# Reading a nanobody interface on a DUF2789 protein

The nanobody covered a partly helical, partly looped face of a DUF2789 domain-containing protein from Pseudomonadota, where acidic and polar side chains surrounded a small hydrophobic patch. All structures and binding effects here were computed, and none was checked by experiment.

Target sequence: MEPVDHDMCELFAQLGLPSEPDAVRDFIRRHRPLASGVQLHEASLWTPAQAALLRDALQQDSDWAGVVDRLNAALHP

Starting nanobody: QVQLQESGGGLVQPGGSLRLSCTASESIDILIRMGWYRQISGKERELVARIRIKKDSTDYSDSVKGRFTITRDNTKNTVYLQMNSLKRGDTAVYYCNALSSSGNRVYYIWGQGTQVTVSS

In silico complex, binder last:
């Protein structure tokens, strides 16, 4: 698993999740892999607000989109 | 739904060049972005290059900057990766990727991959 960088920790803070590097690492380990064919923002683990944040970042190609891509890759190894 | 078809992989000597193509089944103008990822054996997939369709801009990983160029041809619904000055460390499976949306849904779309081998 790639090292957890500052941008990933900040994404977790924006999601309202524990955002320390160990907490981020544990979250990813606990929830990977997402089921085949499930898009990142459609996973059942998110609240509606979390899902919307992830979807909007990608849809708007915002500054967060790159970090969200890395989260997707980490959850779909 | 949009489908992606890669081509152009193969065997090349160090210092050589190769051009990858990725053709979409629909107009690429409607996509959020397209790009190339690679998976070096034993490693996780990594971004190589991407082109942001709506923002009309390009990004490259540091490892390929100055050597690889991503371009698009909207008339052919195709994105190209020109790979120059290839090194043995560039050996990988290269995947075309697109990000699309329809309604409230956003999709990651992947090609099946094409092998690039840099060896003497």

Residues are numbered sequentially along each chain, without an antibody numbering scheme. In the starting model, the binder's R33, R50, R52 and K55 faced the target's acidic D61 and D69. CDR3 lay across target L58 and Q59 and reached over to Q39 and E42. Each mutant was compared with the parent sequence, meaning the best design up to that point.

## 1. Position 108

Changing Y to S at position 108, in CDR3, caused a large predicted loss of affinity. The tyrosine had rested against target L58, D69 and N72, hydrogen bonded to D69, and made a backbone hydrogen bond to Q39. With serine, the complex could not be modelled reliably. Serine keeps a hydroxyl, but it probably had neither the reach to deliver it to D69 nor the bulk to cover L58.

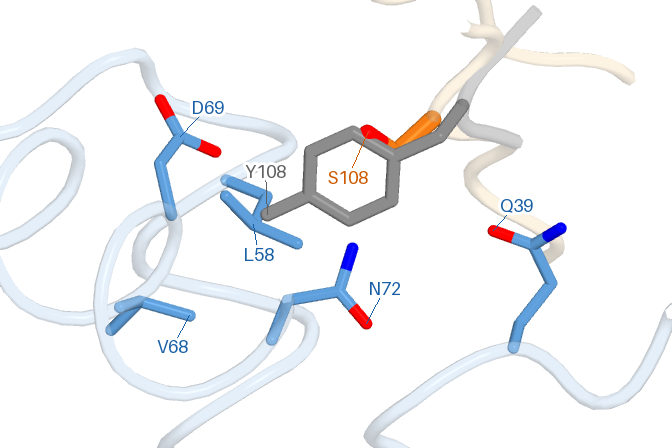
Y to S at position 108 near target Q39, L58, D69 and N72, with the old side chain in gray, the new one in orange and target residues in blue. Dashes in these pictures mark polar contacts in a single prediction; the text goes by what most predictions agree on, which may be fewer bonds.

## 2. Positions 52 and 106

This mutant combined R to H at position 52 with V to N at position 106, and predicted affinity was much lower. In CDR2, R52 had formed a salt bridge with target D61, while V106 in CDR3 had touched target L58 and Q59. No dependable binding mode emerged for the mutant. Histidine is shorter than arginine and mostly neutral, and asparagine puts a polar group where a hydrophobic one sat. Either could have been responsible.

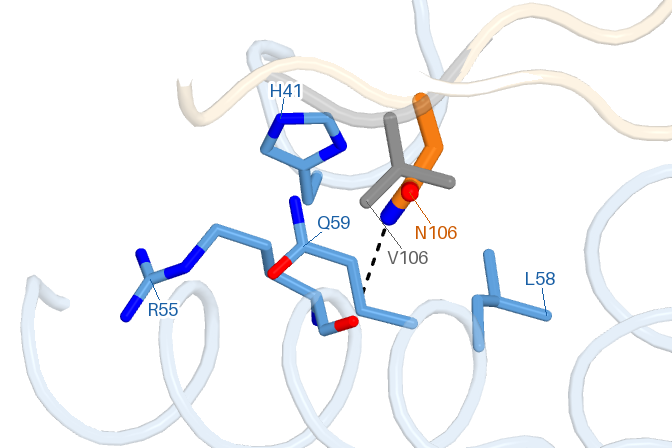
V to N at position 106, beside target H41, R55, L58 and Q59.

## 3. Position 52

R to D at position 52 was predicted to destabilize the complex severely. The arginine had both lain against target D61 and paired with its charge, and without it the binder's placement became uncertain. Aspartate would bring a negative charge toward another carboxylate. Since histidine also lacks arginine's length and steady positive charge, both mutants were consistent with D61 needing a long, basic partner.

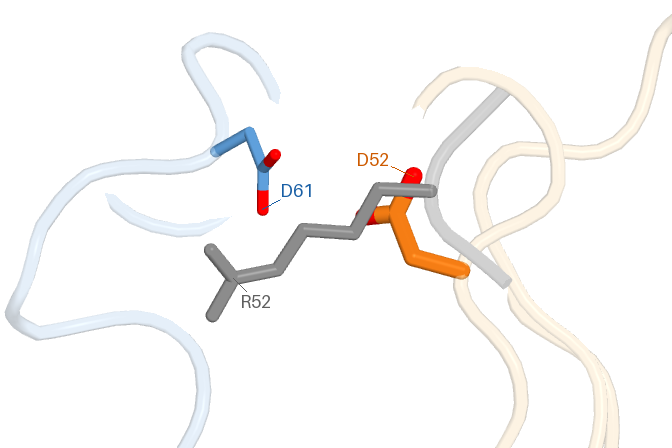
R to D at position 52, with target D61.

## 4. Positions 99 and 108

Predicted binding was sharply reduced by L to F at position 99 together with Y to I at position 108. Both original CDR3 residues had contacted target L58, and the mutant gave no trustworthy model. Isoleucine could not supply the tyrosine's side-chain hydrogen bond to target D69, and phenylalanine may have crowded L58. The two effects could not be separated.

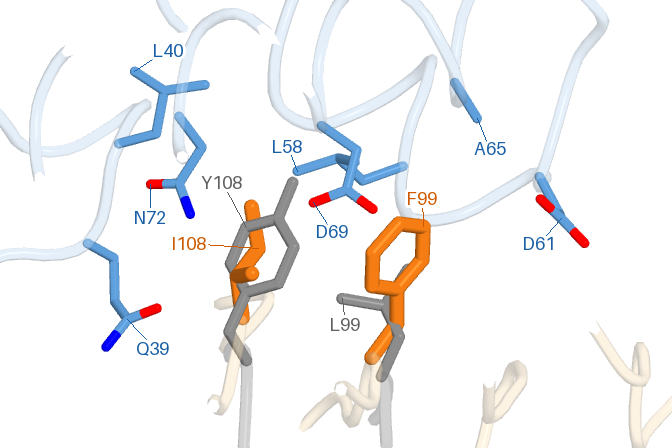
L to F at position 99 and Y to I at position 108, among target residues including Q39, L58, D61, D69 and N72.

## 5. Position 108

With Y to W at position 108, predicted affinity fell steeply. The tyrosine's contacts with target Q39, L58, D69 and N72 gave way to a complex with no well-defined arrangement. An aromatic ring alone was apparently not enough. Tryptophan is wider and carries its hydrogen bond donor in a different place, so it probably could not fit the site and reach D69 in the same way.

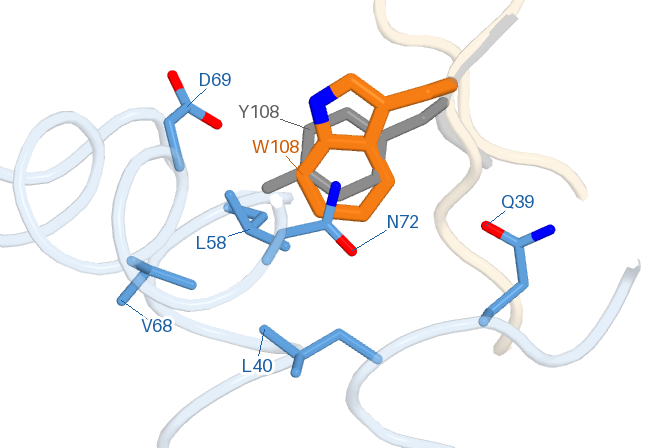
Y to W at position 108, with target Q39, L40, L58, V68, D69 and N72.

## 6. Position 30

I to S at position 30, in CDR1, gave a predicted gain in affinity. Neither residue made a lasting contact with the target, so the contacts did not explain the result. A small polar residue may have suited the loop's shape or solvent exposure better, though that is a guess. This mutant became the parent sequence.

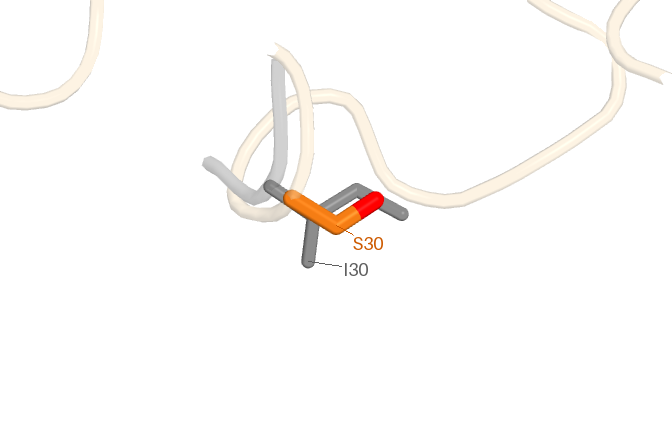
I to S at position 30, with no target residue near enough to show.

## 7. Position 108

Replacing Y with L at position 108 greatly reduced predicted binding. In the new parent, tyrosine still touched target L58 and N72 and hydrogen bonded to Q39 and D69, whereas the leucine mutant could not be placed with confidence. Leucine offers hydrophobic surface but no polar tip. Taken with serine, tryptophan and isoleucine, this suggested that the site favored a flat ring and a well-positioned hydroxyl together.

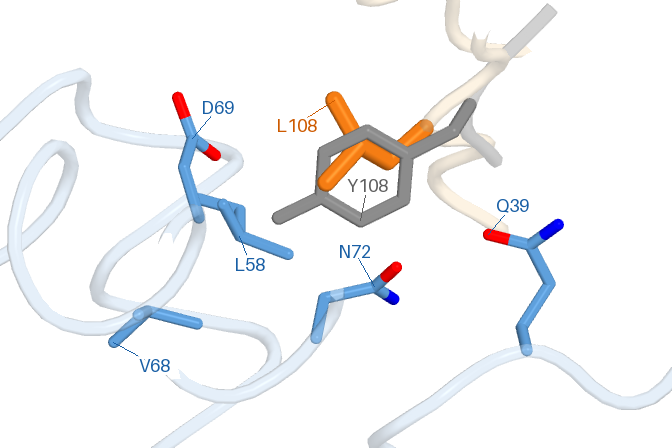
Y to L at position 108, near target Q39, L58, V68, D69 and N72.

## 8. Position 55

Predicted affinity was lower after K to P at position 55, in CDR2. The lysine had leaned on target D61 and hydrogen bonded to its backbone, while proline made no consistent contact. The salt bridge from binder R33 to D61 also disappeared. New links from binder E44 to target R32 and from binder S101 to target Q59 apparently did not compensate. Proline has no hydrogen bond donor and restricts the backbone, which may have loosened the arrangement around D61.

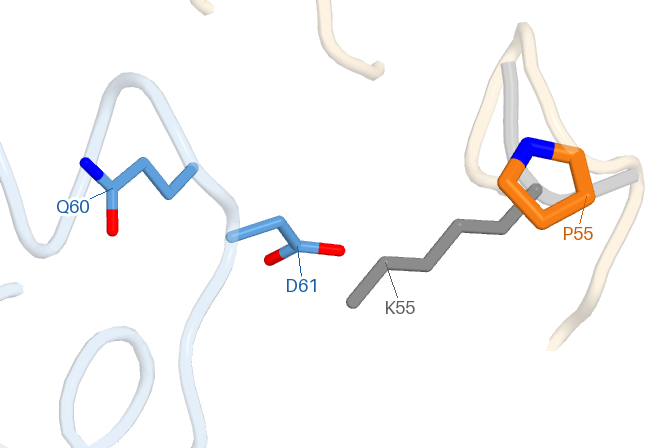
K to P at position 55, next to target Q60 and D61.

## 9. Position 106

V to F at position 106 improved predicted binding. Valine had contacted target R55, L58 and Q59. Phenylalanine kept those contacts, extended to H41 and added a backbone hydrogen bond to Q39. The larger ring probably filled this patch more completely.

The surrounding contacts changed too. Binder R52 and R105 gained hydrogen bonds to the backbones of target D61 and G37, respectively, and the backbone of binder N104 bonded to target H41. In exchange, binder I32 left target Q59, binder R50 lost its salt bridge to D69, and binder Y108 gave up its backbone bond to Q39. The mutation was carried forward alongside S30.

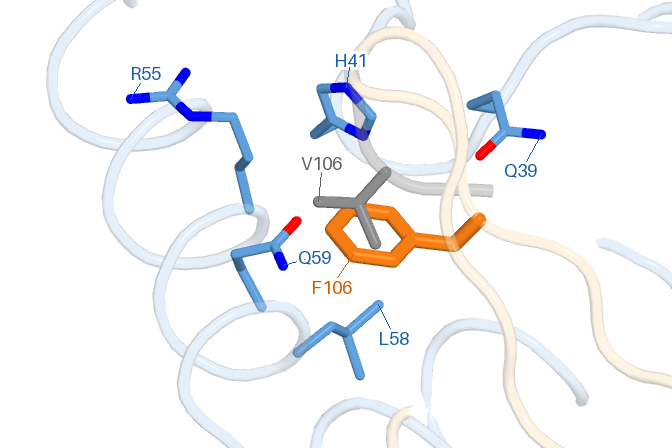
V to F at position 106, with target Q39, H41, R55, L58 and Q59.

## 10. Position 105

A large predicted loss followed R to L at position 105, in CDR3. The arginine had formed a salt bridge with target E42, hydrogen bonded to the G37 backbone and lain along Q39. The models no longer settled on a convincing complex. Leucine could imitate arginine's hydrocarbon stem but not its charged, hydrogen bonding tip, which was probably what this polar edge of the site needed.

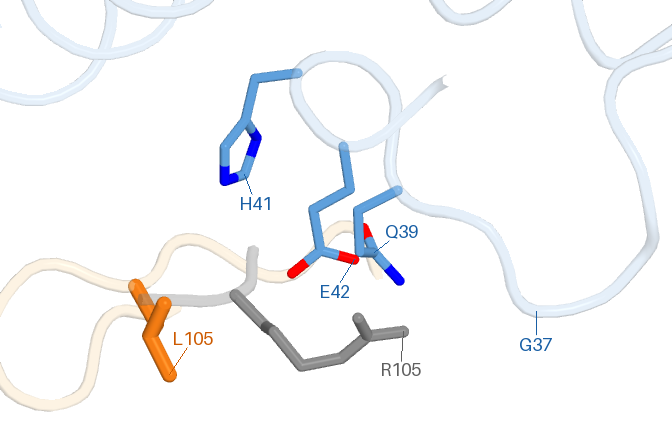
R to L at position 105, near target G37, Q39, H41 and E42.

## 11. Positions 29 and 58

D to S at position 29 and T to I at position 58 were together predicted to stabilize the complex. Neither position, in CDR1 and CDR2 respectively, contacted the target consistently before or after. Elsewhere, binder K55 came to rest against target D61, binder S101 hydrogen bonded to target Q59, and binder E44 no longer sat close to the like-charged target E2. Removing a negative charge may have helped against an acidic surface, but the effect seemed indirect and could not be assigned to either mutation. Both entered the parent sequence.

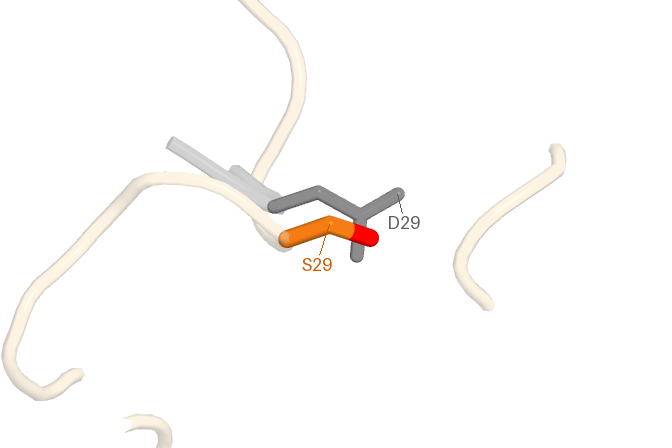
D to S at position 29, with no target residue within drawing range.

## 12. Position 106

Predicted affinity was far lower with F to M at position 106. Methionine still touched target H41, R55, L58 and Q59, but the backbone hydrogen bond moved from Q39 to H41. Binder R52, S101 and N104 lost their hydrogen bonds to target S62, Q59 and H41, respectively. Binder K55 and R105 gained contacts, while binder E44 again approached target E2. Reaching the same neighbors was evidently insufficient, perhaps because a flexible chain held CDR3 less firmly than a rigid ring.

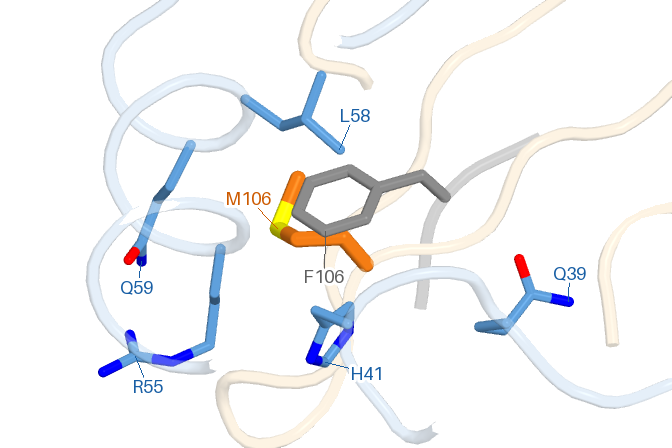
M replacing F at position 106, among target Q39, H41, R55, L58 and Q59.

## 13. Position 34

M to I at position 34, in CDR1, left predicted binding essentially unchanged. Neither side chain engaged the target in a sustained way, and exchanging one hydrophobic residue for another presumably disturbed little. The parent sequence kept its methionine.

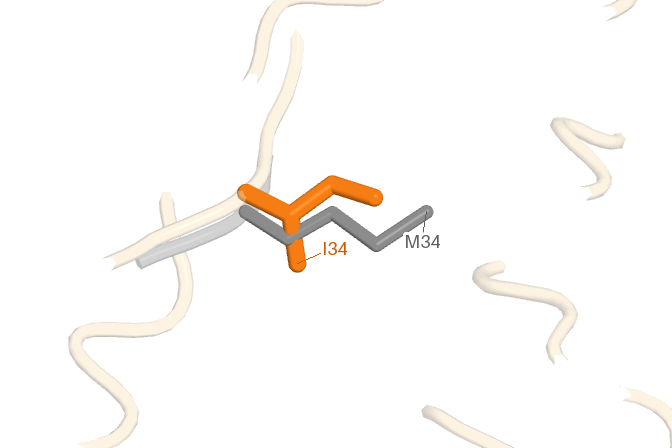
M to I at position 34, with no target residue close enough to appear.

## 14. Positions 33 and 99

Pairing R to Y at position 33 with L to V at position 99 was predicted to destabilize the complex strongly. In CDR1, R33 had made salt bridges to both target D61 and D69, whereas L99 only grazed target L58. The mutant had no reliable docked structure. Losing the charge between two aspartates seemed the likelier cause, although neither mutation was tested alone.

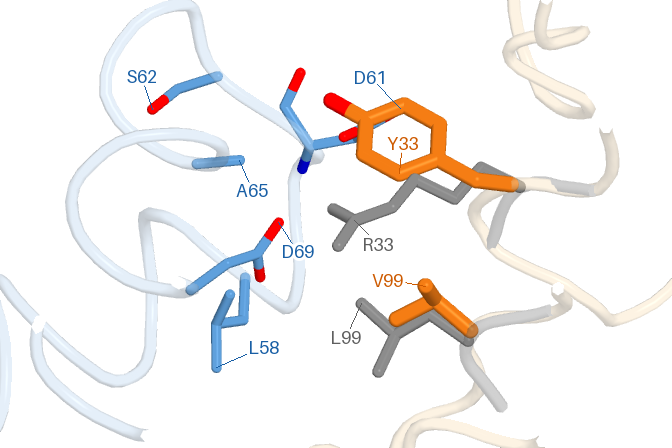
R to Y at position 33 and L to V at position 99, overlaid on the parent's pose near target L58, D61, S62, A65 and D69.

## 15. Position 103

G to N at position 103, in CDR3, made no appreciable difference to predicted affinity. Neither residue held a contact with the target, and asparagine can often adopt the backbone shapes that glycine takes in turns, which may explain the tolerance. The mutation was not kept.

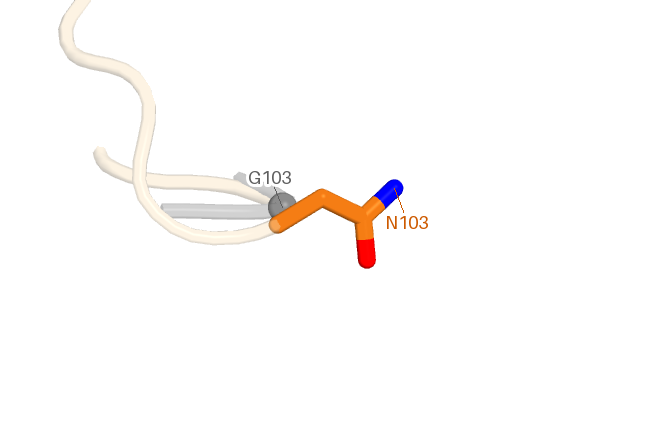
G to N at position 103, with no target residue nearby to draw.

## 16. Position 104

Mutating N to E at position 104, in CDR3, produced a large predicted loss. The asparagine's backbone had hydrogen bonded to target H41, but glutamate only brushed H41 and R55, and the binder shifted. Binder R52 lost its salt bridge to target D61 and its hydrogen bonds to the D61 and S62 backbones. New contacts from binder K55, Y107 and Y108 did not appear to make up for this. Although the original bond used the backbone, the side chain's length or charge may have influenced how the whole loop sat.

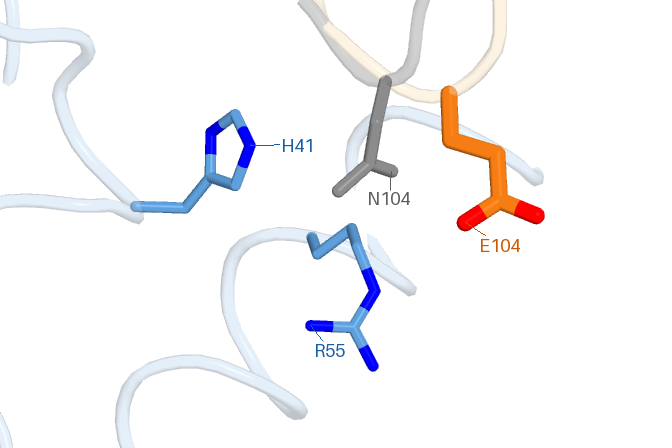
N to E at position 104, beside target H41 and R55.

## 17. Positions 54 and 106

K to R at position 54 combined with F to L at position 106 left predicted binding much reduced. In CDR2, lysine had only skimmed target Q59, Q60 and D61, while arginine hydrogen bonded to the Q59 backbone. Leucine kept phenylalanine's four neighbors but lost the backbone bond to target Q39. Binder E44 and R50 gained salt bridges, yet binder R52, S101 and N104 lost the same hydrogen bonds as in the methionine mutant. That resemblance pointed to the missing ring, though a contribution from R54 could not be excluded.

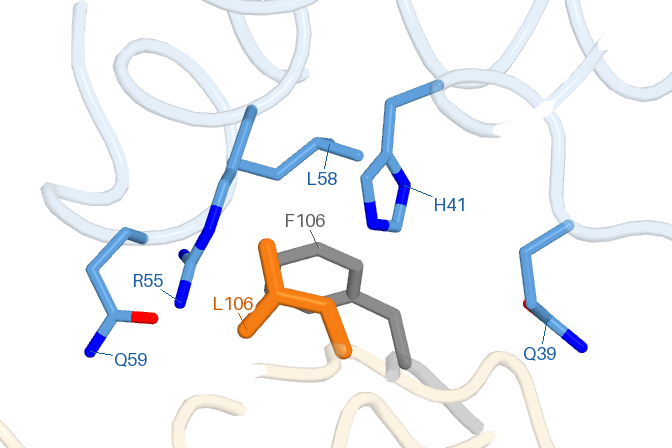
F to L at position 106, with target Q39, H41, R55, L58 and Q59.

## The final design

The best design was mutant 11, which carried D to S at position 29, I to S at position 30, T to I at position 58 and V to F at position 106. Its predicted affinity was much higher than that of the starting nanobody, and its interface was modelled with confidence.

Final sequence: QVQLQESGGGLVQPGGSLRLSCTASESISSLIRMGWYRQISGKERELVARIRIKKDSIDYSDSVKGRFTITRDNTKNTVYLQMNSLKRGDTAVYYCNALSSSGNRFYYIWGQGTQVTVSS

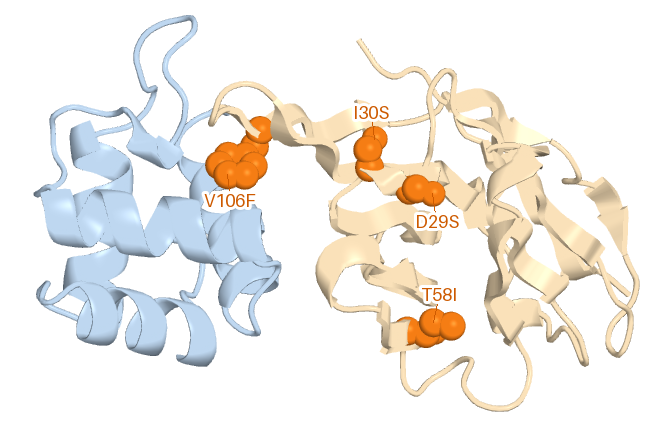
The final complex, with the target in pale blue, the binder in pale orange and side chains that differ from the start as orange spheres.

## What this target wants from a binder

The predictions favored long, positively charged side chains facing the target's acids: binder R33 between D61 and D69, R52 at D61 and R105 at E42. Binder I32 and K55 also lay against D61. Two aromatic residues carried much of the CDR3 interface, with F106 covering target H41, R55, L58 and Q59, and Y108 hydrogen bonding to D69. Hydrogen bonds from binder S101 to target Q59 and from the N104 backbone to target H41 completed that side.

The models argued against removing those positive charges, exchanging the ring at 106 for an aliphatic chain, or replacing Y108 with any of the residues tried. They also disfavored proline at 55 and glutamate at 104. Away from the interface, positions 34 and 103 tolerated the substitutions tested, while serine at 30 and the pair of S29 and I58 gave predicted gains without touching the target.